Side-chain changes in a minibinder against YxlF

The target is the bacterial putative ABC transporter ATP-binding protein YxlF.

Target sequence: MELIIDRLSKQYKNKIAVDRISLTLHQGVYGLLGANGAGKTTLMRMLCGILRPTSGTVMFENMDVSTEDYRKELGYLPQDFGYYPNFTGRDFLMYMAVLKGMTKSRAQKRCAKLLDEVGLKEMGDKKIKTYSGGMKQRLGIAQALLSHPRILILDEPTAGLDPKERVRFRDMIAALGKESIVILSTHIVSDIEHIADRILLMKDGQIIFNGTQEEIGEDLEEFYLKQFEEVGEHA

Starting binder sequence: EDPWYFDEDTTVEEALERLPKKVDKYLAKGDIRKAGFFFEVELAVEVNGKDEEYGKEDIKDKLEMFKEQFEKMEQ

The predicted pose of the binder on its target:
């Protein structure tokens, strides 16, 4: 399976937010690392089909990003996902599953499994307004997984998770990466070190590094800092 | 009966007020496909509308994109 990004750009009146990115992604977990303003969110929104590129294409196996068939393969967790505070976590997932076209019986089974996997089994029947930020984040991860997506895009998914929750998330993402293309963004380097198979480093709308942590050959945080500090300080 | 009715002058606030009603309307009719589509529009408007830097420029382009997709669904 391949996700093909071909000379993808997004230009606004006063800025090029994403500048002719070309990538071919396969099954696995990709960590999209970069500072705020590097273009991560703009890139992810284009990959989700919710933002039109200025130029270039996104194709998943013969499905263009603009098509319904592509969106059926996609799970998405935006950075600032909205919840219905008076729904229970289970009711919210059931609502989302129905909107994705699942039958009620399939949705019930899937929602129960996902609540357990994200550590919300005991809280699924409580109203979302009582959830902590970390619980809301885990519910958002569960909604992104409802349709068994082959493309999973997670924007800052570890924000608000405590250390135990991050371990659970890591194990879940590692399993998903065996059969899916998983792209997750963060600017928290320590989170990505334990989750990602490959690193995509983004700066000024471009991918400036694409490789494994072994190919970096040094501490990932030190590598990251070198890319955003002037080389002259270290030379 | 309920055609696409958002244009480039539609504000984020107007869209987020109307879109949940469209989702609920199509759910009540049993049209899961259209209900899901308008929820995706709602999500996109919410996500991009909170972008302080480019939110207003993005909503114009985004609504036009979704209009095109909606029209293809009707064919």
């Amino acid at each position: 399976m391949e996700l093909i990004i071909d000379r993808l750009s997004k230009q606004y009146k006063n800025k090029i937010a994403v500048d002719r990115i070309s990538l071919t992604l396969h099954q696995g977990v990709y960590g999209l690392l970069g500072a705020n303003g590097a273009g991560k969110t703009t890139l992810m929104r284009m990959l989700c089909g919710i933002l039109r590129p200025t130029s270039g294409t996104v194709m998943f196996e013969n499905m263009d990003v603009s098509t319904e068939d592509y969106r059926k393969e996609l799970g998405y967790l935006p950075q600032d996902f909205g919840y219905y505070p008076n729904f229970t976590g289970r009711d919210f997932l059931m609502y989302m599953a129905v909107l994705k076209g699942m039958t009620k019986s399939r949705a019930q089974k899937r929602c129960a499994k996902l609540l357990d996997e994200v550590g919300l089994k005991e809280m699924g029947d409580k109203k979302i307004k009582t959830y902590s930020g970390g619980m809301k984040q885990r519910l958002g991860i569960a909604q992104a997984l409802l349709s068994h997506p082959r493309i999973l895009i997670l924007d800052e998914p570890t924000a608000g998770l405590d250390p135990k929750e991050r371990v659970r998330f890591r194990d879940m993402i590692a399993a998903l990466g065996k059969e899916s293309i998983v792209i997750l963004s963060t600017h928290i380097v320590s989170d990505i070190e334990h989750i990602a198979d490959r690193i995509l480093l983004m700066k000024d709308g471009q991918i400036i590094f694409n490789g494994t942590q072994e190919e970096i050959g040094e501490d990932l945080e030190e590598f990251y800092l070198k890319q955003f500090e002037e080389v002259g300080e270290h030379a | 009966e309920d055609p696409w009715y958002f244009d480039e002058d539609t504000t984020v606030e107007e869209a987020l007020e109307r879109l949940p009603k469209k989702v609920d309307k199509y759910l009540a009719k049993g049209d899961i496909r259209k209900a899901g589509f308008f929820f995706e529009v709602e999500l996109a408007v919410e996500v991009n509308g909170k972008d302080e830097e480019y939110g207003k420029e993005d909503i114009k382009d985004k609504l036009e994109m979704f209009k095109e997709q909606f029209e293809k669904m009707e064919q």

Every structure and outcome here is a computed prediction, and none comes from measurement.

1. How does Ala35→Val + Glu57→Arg, in binder helices 2 and 3, compare with the starting design? Result: The variant is predicted to bind far worse, so the start remains the incumbent, the best design so far. Ala35 only grazes target Leu99, and Glu57 lies at the fringe of target Tyr12 and Lys13. The variant cannot be placed reliably on the target. A branched valine may crowd its helix, or arginine may repel Lys13, but such light contacts do not settle the cause.

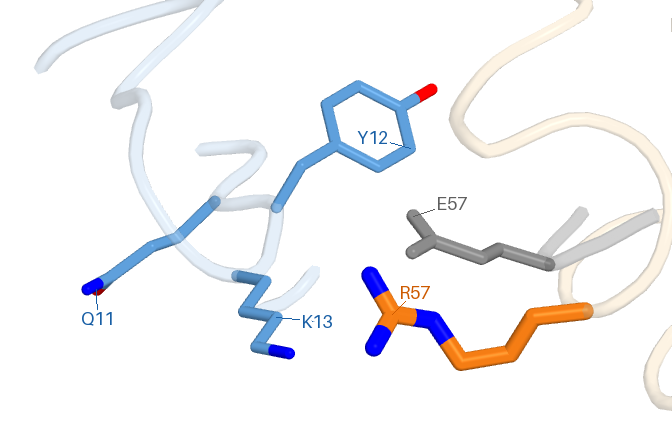
Glu57→Arg is shown with the old side chain in gray, the new one in orange, and target Gln11, Tyr12 and Lys13 in blue. Here and below, any dashes link polar atoms that lie close in one sampled model; the text counts only contacts that most of the models share.

2. What does Glu46→Tyr do in helix 2? Result: This change is computed to be strongly unfavorable and is dropped. Glu46 has no consistent partner on the target, and the tyrosine variant has no dependable bound structure, so the contacts leave the loss unexplained.

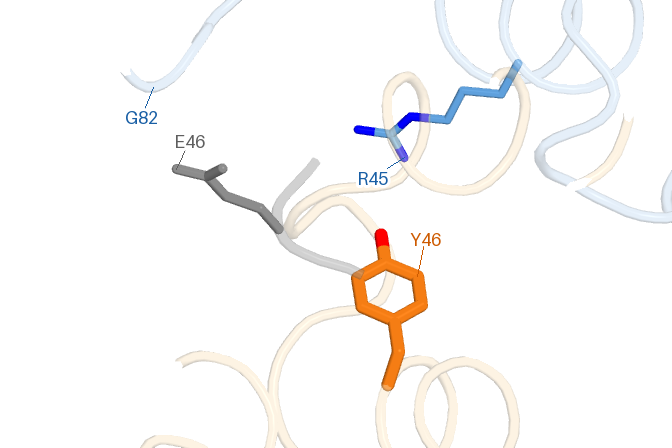
Glu46→Tyr is overlaid on the earlier pose, near target Arg45 and Gly82.

3. What follows from Asp58→Ile in helix 3? Result: The variant is far less likely to bind, by the model, and the incumbent stands. Asp58 hydrogen-bonds to target Tyr12 and rests against both that ring and target Leu51. Isoleucine's placement is uncertain, but its side chain cannot make the bond, which suggests that this site needs a polar group as well as packing.

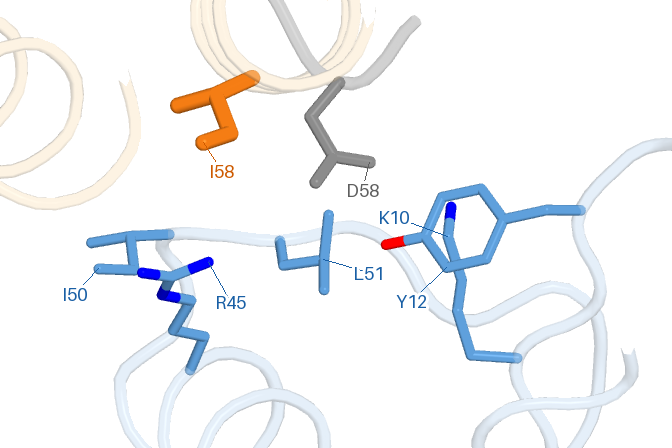
Asp58→Ile is set on the earlier pose among target Tyr12, Arg45 and Leu51.

4. How does Val47→Leu + Tyr54→His, in helix 2 and the following loop, fare? Result: It is predicted to bind worse and is set aside. Val47 lies against target Pro78 while its backbone hydrogen-bonds to target Arg45, and Tyr54 leans on target Tyr12. No clear binding mode emerges for the variant. The longer leucine or the smaller, more polar histidine could each disturb the fit.

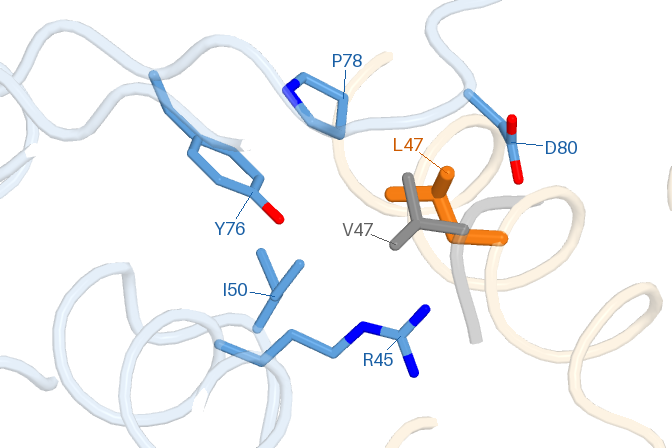
Val47→Leu appears with target Arg45, Ile50 and Pro78.

5. What is the effect of Phe39→Thr in helix 2? Result: The change is computed to be unfavorable, so phenylalanine stays. Its ring covers the hydrophobic side chains of target Met96 and Leu99. The small, polar threonine probably gives up that packing with nothing to compensate, though its own contacts cannot be assigned.

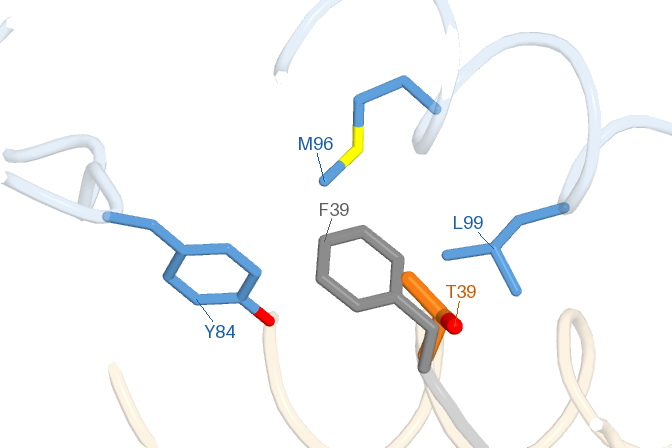
Phe39→Thr is superimposed on the earlier pose beside target Tyr84, Met96 and Leu99.

6. What happens with Glu40→Tyr + Glu46→Arg, both in helix 2? Result: By the model, this variant is less likely to bind, and it is not kept. It removes the salt bridge from Glu40 to target Arg71 and reverses the charge of Glu46, which has no regular target contact. With no trustworthy structure for the pair, the loss cannot be pinned on either change.

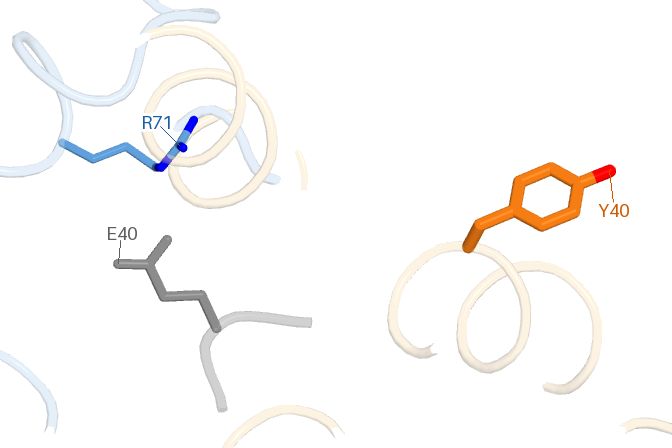
Glu40→Tyr is laid over the earlier pose next to target Arg71.

7. How does helix 2 respond to Phe39→Trp + Asn48→Trp? Result: The pair is predicted to bind worse, leaving the incumbent in place. Phe39 sits against target Met96 and Leu99, and Asn48 touches and hydrogen-bonds to target Arg45. The variant's position is unresolved. Tryptophan may be too bulky at either site, and at 48 it also displaces an amide well suited to arginine.

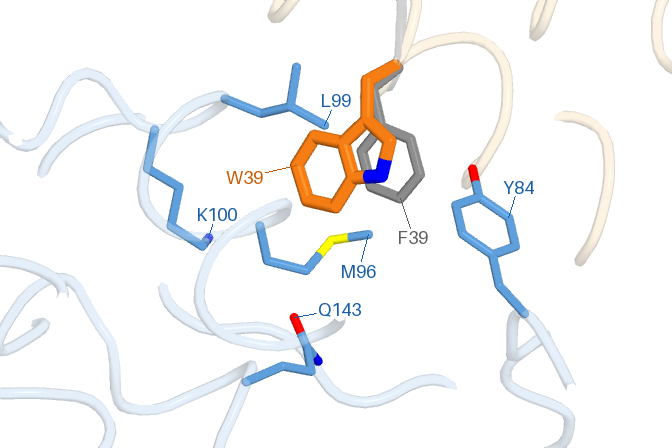
Phe39→Trp is drawn on the earlier pose with target Tyr84, Met96 and Leu99.

8. What comes of Tyr54→Leu + Glu64→Asp, in the loop and helix 3? Result: Together they are computed to be very unfavorable, and neither is retained. Tyr54 packs against target Tyr12, whereas Glu64 only brushes target Arg52. Losing the contact between aromatic rings is a plausible cost, but aspartate is also a poorer helix former, and there is no reliable complex to tell these apart.

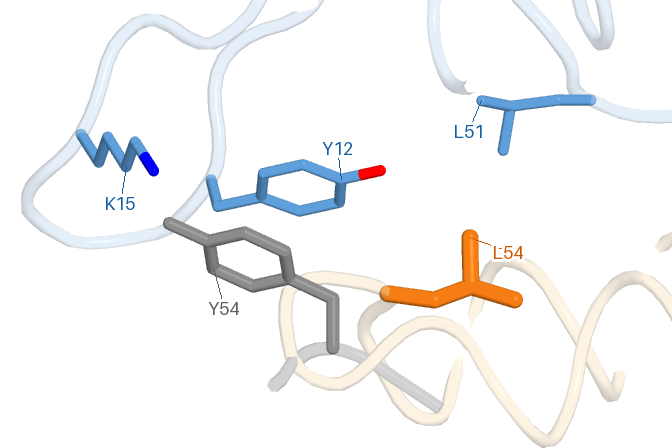
Tyr54→Leu is shown near target Tyr12, Lys15 and Leu51.

9. Where does Arg33→Phe + Glu57→Asn, in helices 2 and 3, stand? Result: The variant is less likely to bind, by the model, and is discarded. Arg33 forms a salt bridge with target Glu68, while Glu57 scarcely reaches target Tyr12 and Lys13. The new contacts are uncertain, but phenylalanine cannot pair with an acid, which may contribute to the loss.

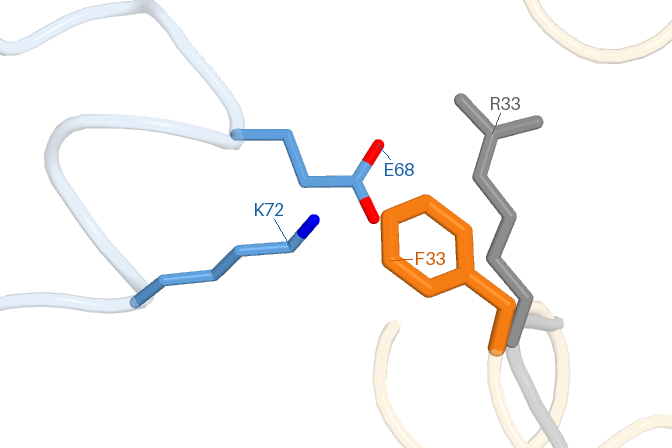
Arg33→Phe is overlaid on the earlier pose beside target Glu68 and Lys72.

10. What does Ala44→Met do in helix 2? Result: The design is predicted to bind worse, so alanine remains. Its methyl group sits directly against target Ile50. The variant does not dock convincingly, perhaps because a long side chain, even a hydrophobic one, has no room where the helix comes so close.

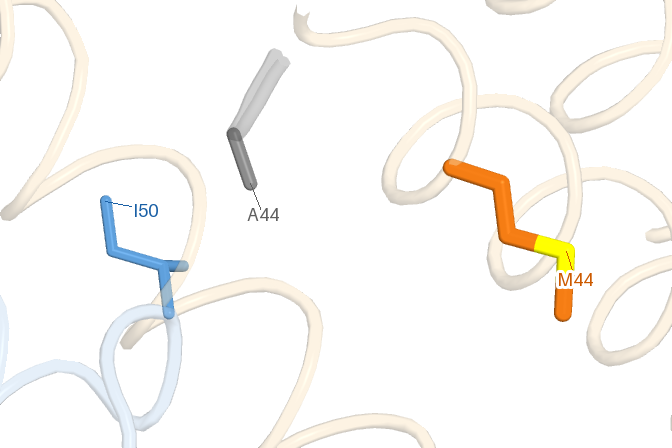
Ala44→Met is placed on the earlier pose with target Ile50.

11. How does Leu27→Ile + Gln69→Phe, in helices 1 and 3, compare? Result: This combination is computed to be highly unfavorable and goes no further. Leu27 contacts target Tyr95 and Leu99, and Gln69 hydrogen-bonds to target Arg71. No firm structure emerges. Isoleucine's different branching may spoil the packing, and phenylalanine cannot supply the hydrogen bond, so either could be responsible.

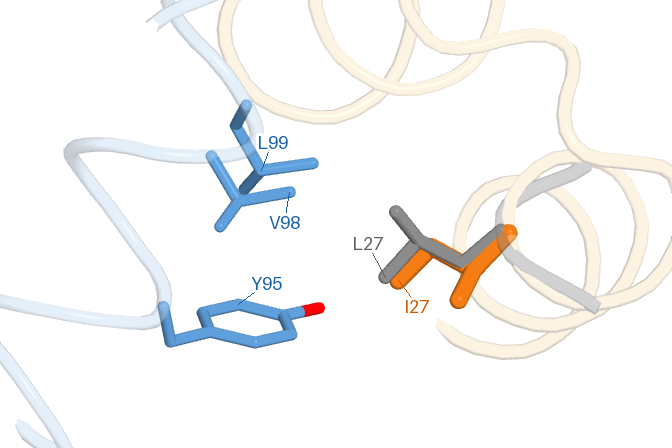
Leu27→Ile is superimposed on the earlier pose near target Tyr95, Val98 and Leu99.

12. What follows from Asn48→Ala + Tyr54→Gln, in helix 2 and the loop? Result: The model makes this variant much less likely to bind, and the start is still the incumbent. Alanine lacks the amide that bonds to target Arg45, and glutamine lacks the ring that meets target Tyr12. Both losses may loosen this end of the interface, although the new arrangement is undetermined.

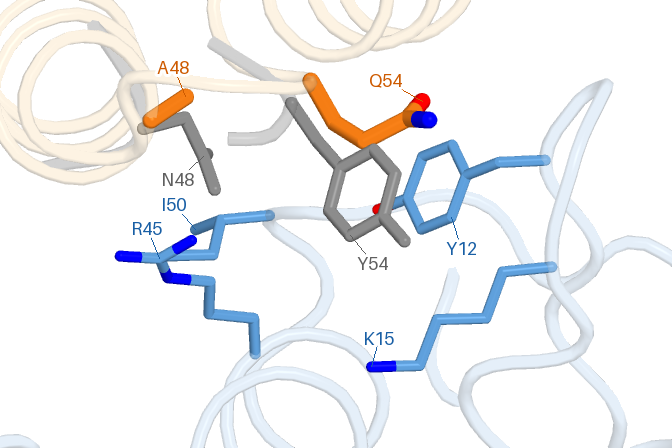
Asn48→Ala + Tyr54→Gln is set on the earlier pose with target Tyr12, Lys15, Arg45 and Ile50.

13. What happens with Phe39→Ser + Glu40→Tyr, neighbors in helix 2? Result: The variant is predicted to bind far better and becomes the incumbent. In place of the salt bridge to target Arg71, Tyr40 packs against target Ile50 and Arg71 and hydrogen-bonds to the backbone of target Cys48. Ser39 keeps only a glancing contact with target Leu99. Elsewhere, binder Val47 gains packing with target Ile50, and binder Gln69 with target Ser66. Binder Leu27, Ile32 and Asp61 lose their respective contacts with target Tyr95, Leu99 and Lys10. Tyrosine seems suited to a site offering both nonpolar surface and a backbone partner. Yet it is never tested alone and also appears in the unfavorable variant 6, so the credit belongs to the pair.

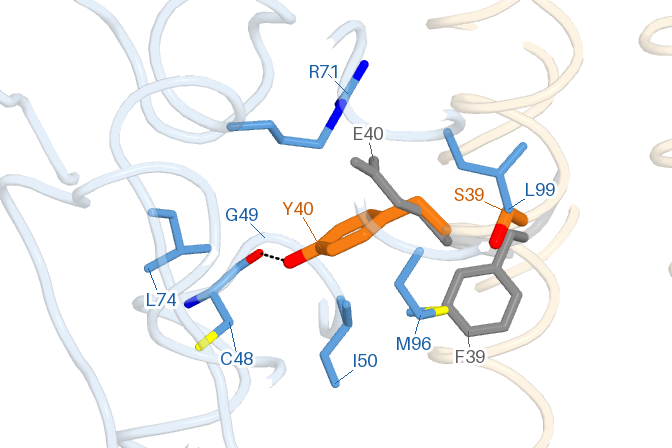
Phe39→Ser + Glu40→Tyr appears with target Cys48, Ile50, Arg71, Met96 and Leu99.

14. How does Arg33→Met + Glu64→Asp, in helices 2 and 3, fare? Result: It is computed to be strongly unfavorable and is not adopted. Arg33 both packs and forms a salt bridge with target Glu68, while Glu64 merely skims target Arg52. The variant has no well-defined placement. As in variant 9, the missing positive charge is a suspect, but so is Asp64, which is shared with variant 8.

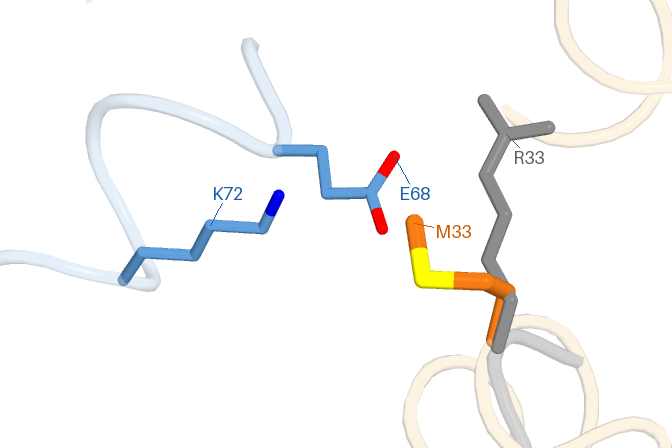
Arg33→Met is laid over the earlier pose near target Glu68 and Lys72.

15. What is the effect of Glu42→Lys in helix 2? Result: The variant is far less likely to bind, by the model, so glutamate stays. Glu42 lightly touches target Tyr84, and lysine finds no lasting partner. Binder Asn48 also loses its packing with target Arg45, and binder Asp61 its salt bridge with target Arg52. Reversing the charge may be costly against this arginine-rich surface, but the local contacts do not explain so large an effect.

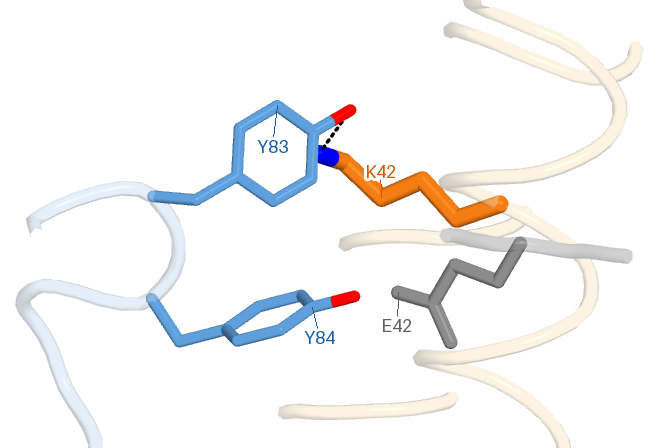
Glu42→Lys is shown beside target Tyr83 and Tyr84.

16. What does Pro20→Gln do in helix 1? Result: The change is computed to be favorable and joins the incumbent. Proline makes no persistent target contact, whereas glutamine hydrogen-bonds to target Tyr84 and Tyr95. Binder Phe37 now meets target Arg71, and binder Lys62 meets target Ile50 and Leu51. Binder Val47 and Asn48 lose packing with target Arg45, and Val47 also with Ile50. The gain plausibly reflects an amide that can reach the tyrosines, and perhaps a more regular helix without proline.

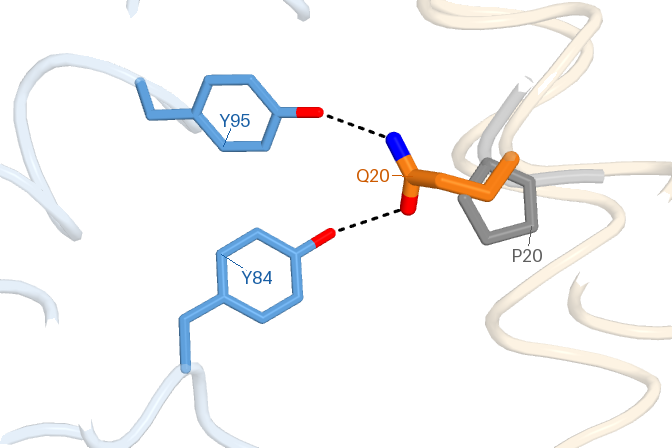
Pro20→Gln is drawn with target Tyr84 and Tyr95.

17. What comes of Ser39→Ile + Lys62→Ala, in helices 2 and 3? Result: This variant is predicted to bind better, and both changes are carried forward. Ser39 rests against target Leu99 in the incumbent, and isoleucine makes that contact with a larger, nonpolar surface. Ala62 gives up lysine's packing with target Ile50 and Leu51, just grazing Ile50. Binder Val47 regains packing with target Arg45 and Ile50 but loses its backbone hydrogen bond to Arg45, while binder Asn48 gains one to the backbone of Ile50. A better hydrophobic match at 39 or less crowding at 62 could account for the gain.

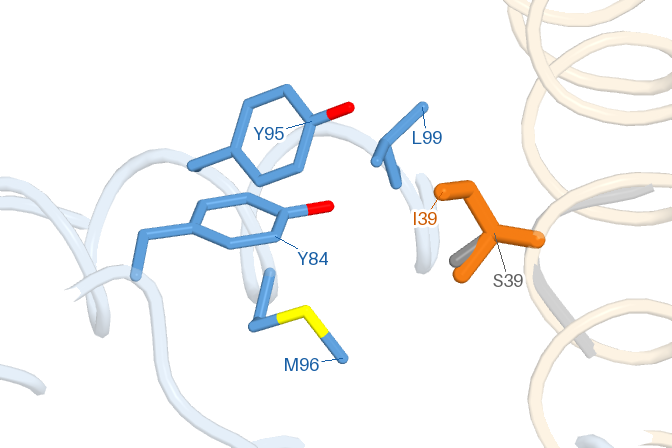
Ser39→Ile appears among target Tyr84, Tyr95, Met96 and Leu99.

18. How does helix 3 respond to Met65→Tyr + Glu68→Asp? Result: The variant is predicted to bind about as well as the incumbent, which stays. Met65 lies against target Ile50 and Arg52, and tyrosine keeps Arg52 while trading Ile50 for target Ser66. The shorter binder Asp68 loses the salt bridge to Arg52. Hydrogen bonds from binder Asp61 to Arg52 and from binder Gln69 to the Ser66 backbone also disappear. The new ring's packing may offset these losses.

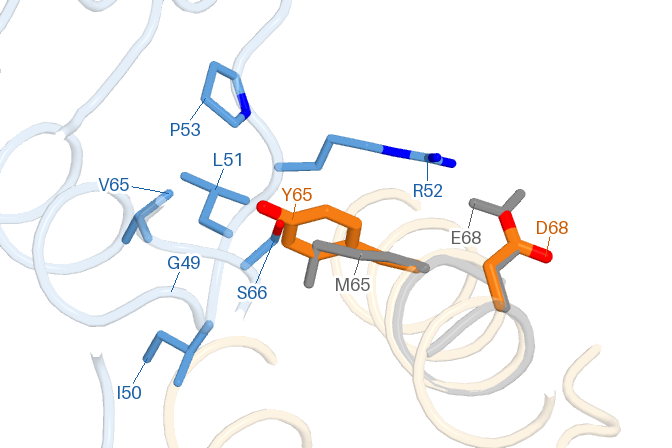
Met65→Tyr + Glu68→Asp is shown with target Ile50, Arg52 and Ser66.

The best design overall is variant 17, which differs from the start by Pro20→Gln + Phe39→Ile + Glu40→Tyr + Lys62→Ala. It is predicted to bind far better than the start, and its interface is modelled with confidence.

Final binder sequence: EDPWYFDEDTTVEEALERLQKKVDKYLAKGDIRKAGFFIYVELAVEVNGKDEEYGKEDIKDALEMFKEQFEKMEQ

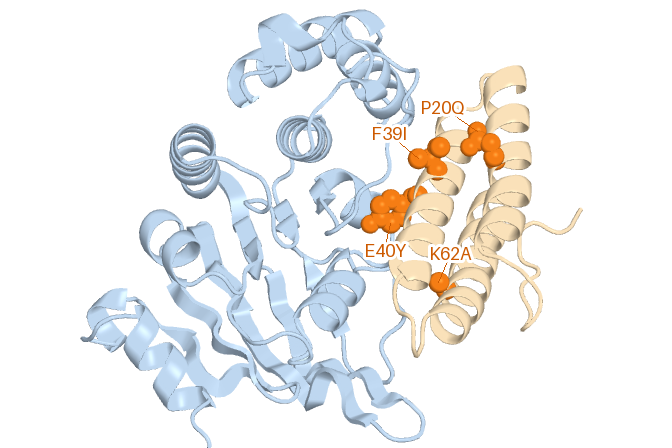
The whole final complex shows the target in pale blue and the binder in pale orange, with side chains that differ from the start as orange spheres.

Against this target, the predictions favor nonpolar side chains around target Leu99 and Ile50. Binder Leu27, Ile32 and Ile39 cover the first, and Tyr40, Ala44, Val47, Met65 and Phe66 surround the second, while binder Leu43 meets target Tyr76 and Phe81. Tyrosine at binder position 40, offering a ring and a hydrogen bond, does well alongside serine or isoleucine at 39, the best pairing being isoleucine with alanine at 62. Position 44 favors small alanine over methionine. Position 20 favors glutamine over proline, although its hydrogen bonds are not among the final design's main contacts.

Around this core, the predictions favor polar and charged partners. Binder Asn48, Asp51 and Asp58 engage target Arg45, binder Asp61 and Glu68 pair with target Arg52, binder Gln69 bonds to target Arg71, and binder Arg33 pairs with target Glu68. Target Tyr12 takes a hydrogen bond from binder Asp58 and aromatic packing from binder Tyr54.

The single changes to avoid, by the model, are isoleucine at 58, methionine at 44, threonine at 39 in the starting design, and lysine at 42 or tyrosine at 46, even though those glutamates hardly meet the target. Replacing binder Arg33, Asn48 or Tyr54 is also disfavored each time, but that evidence comes only from paired changes.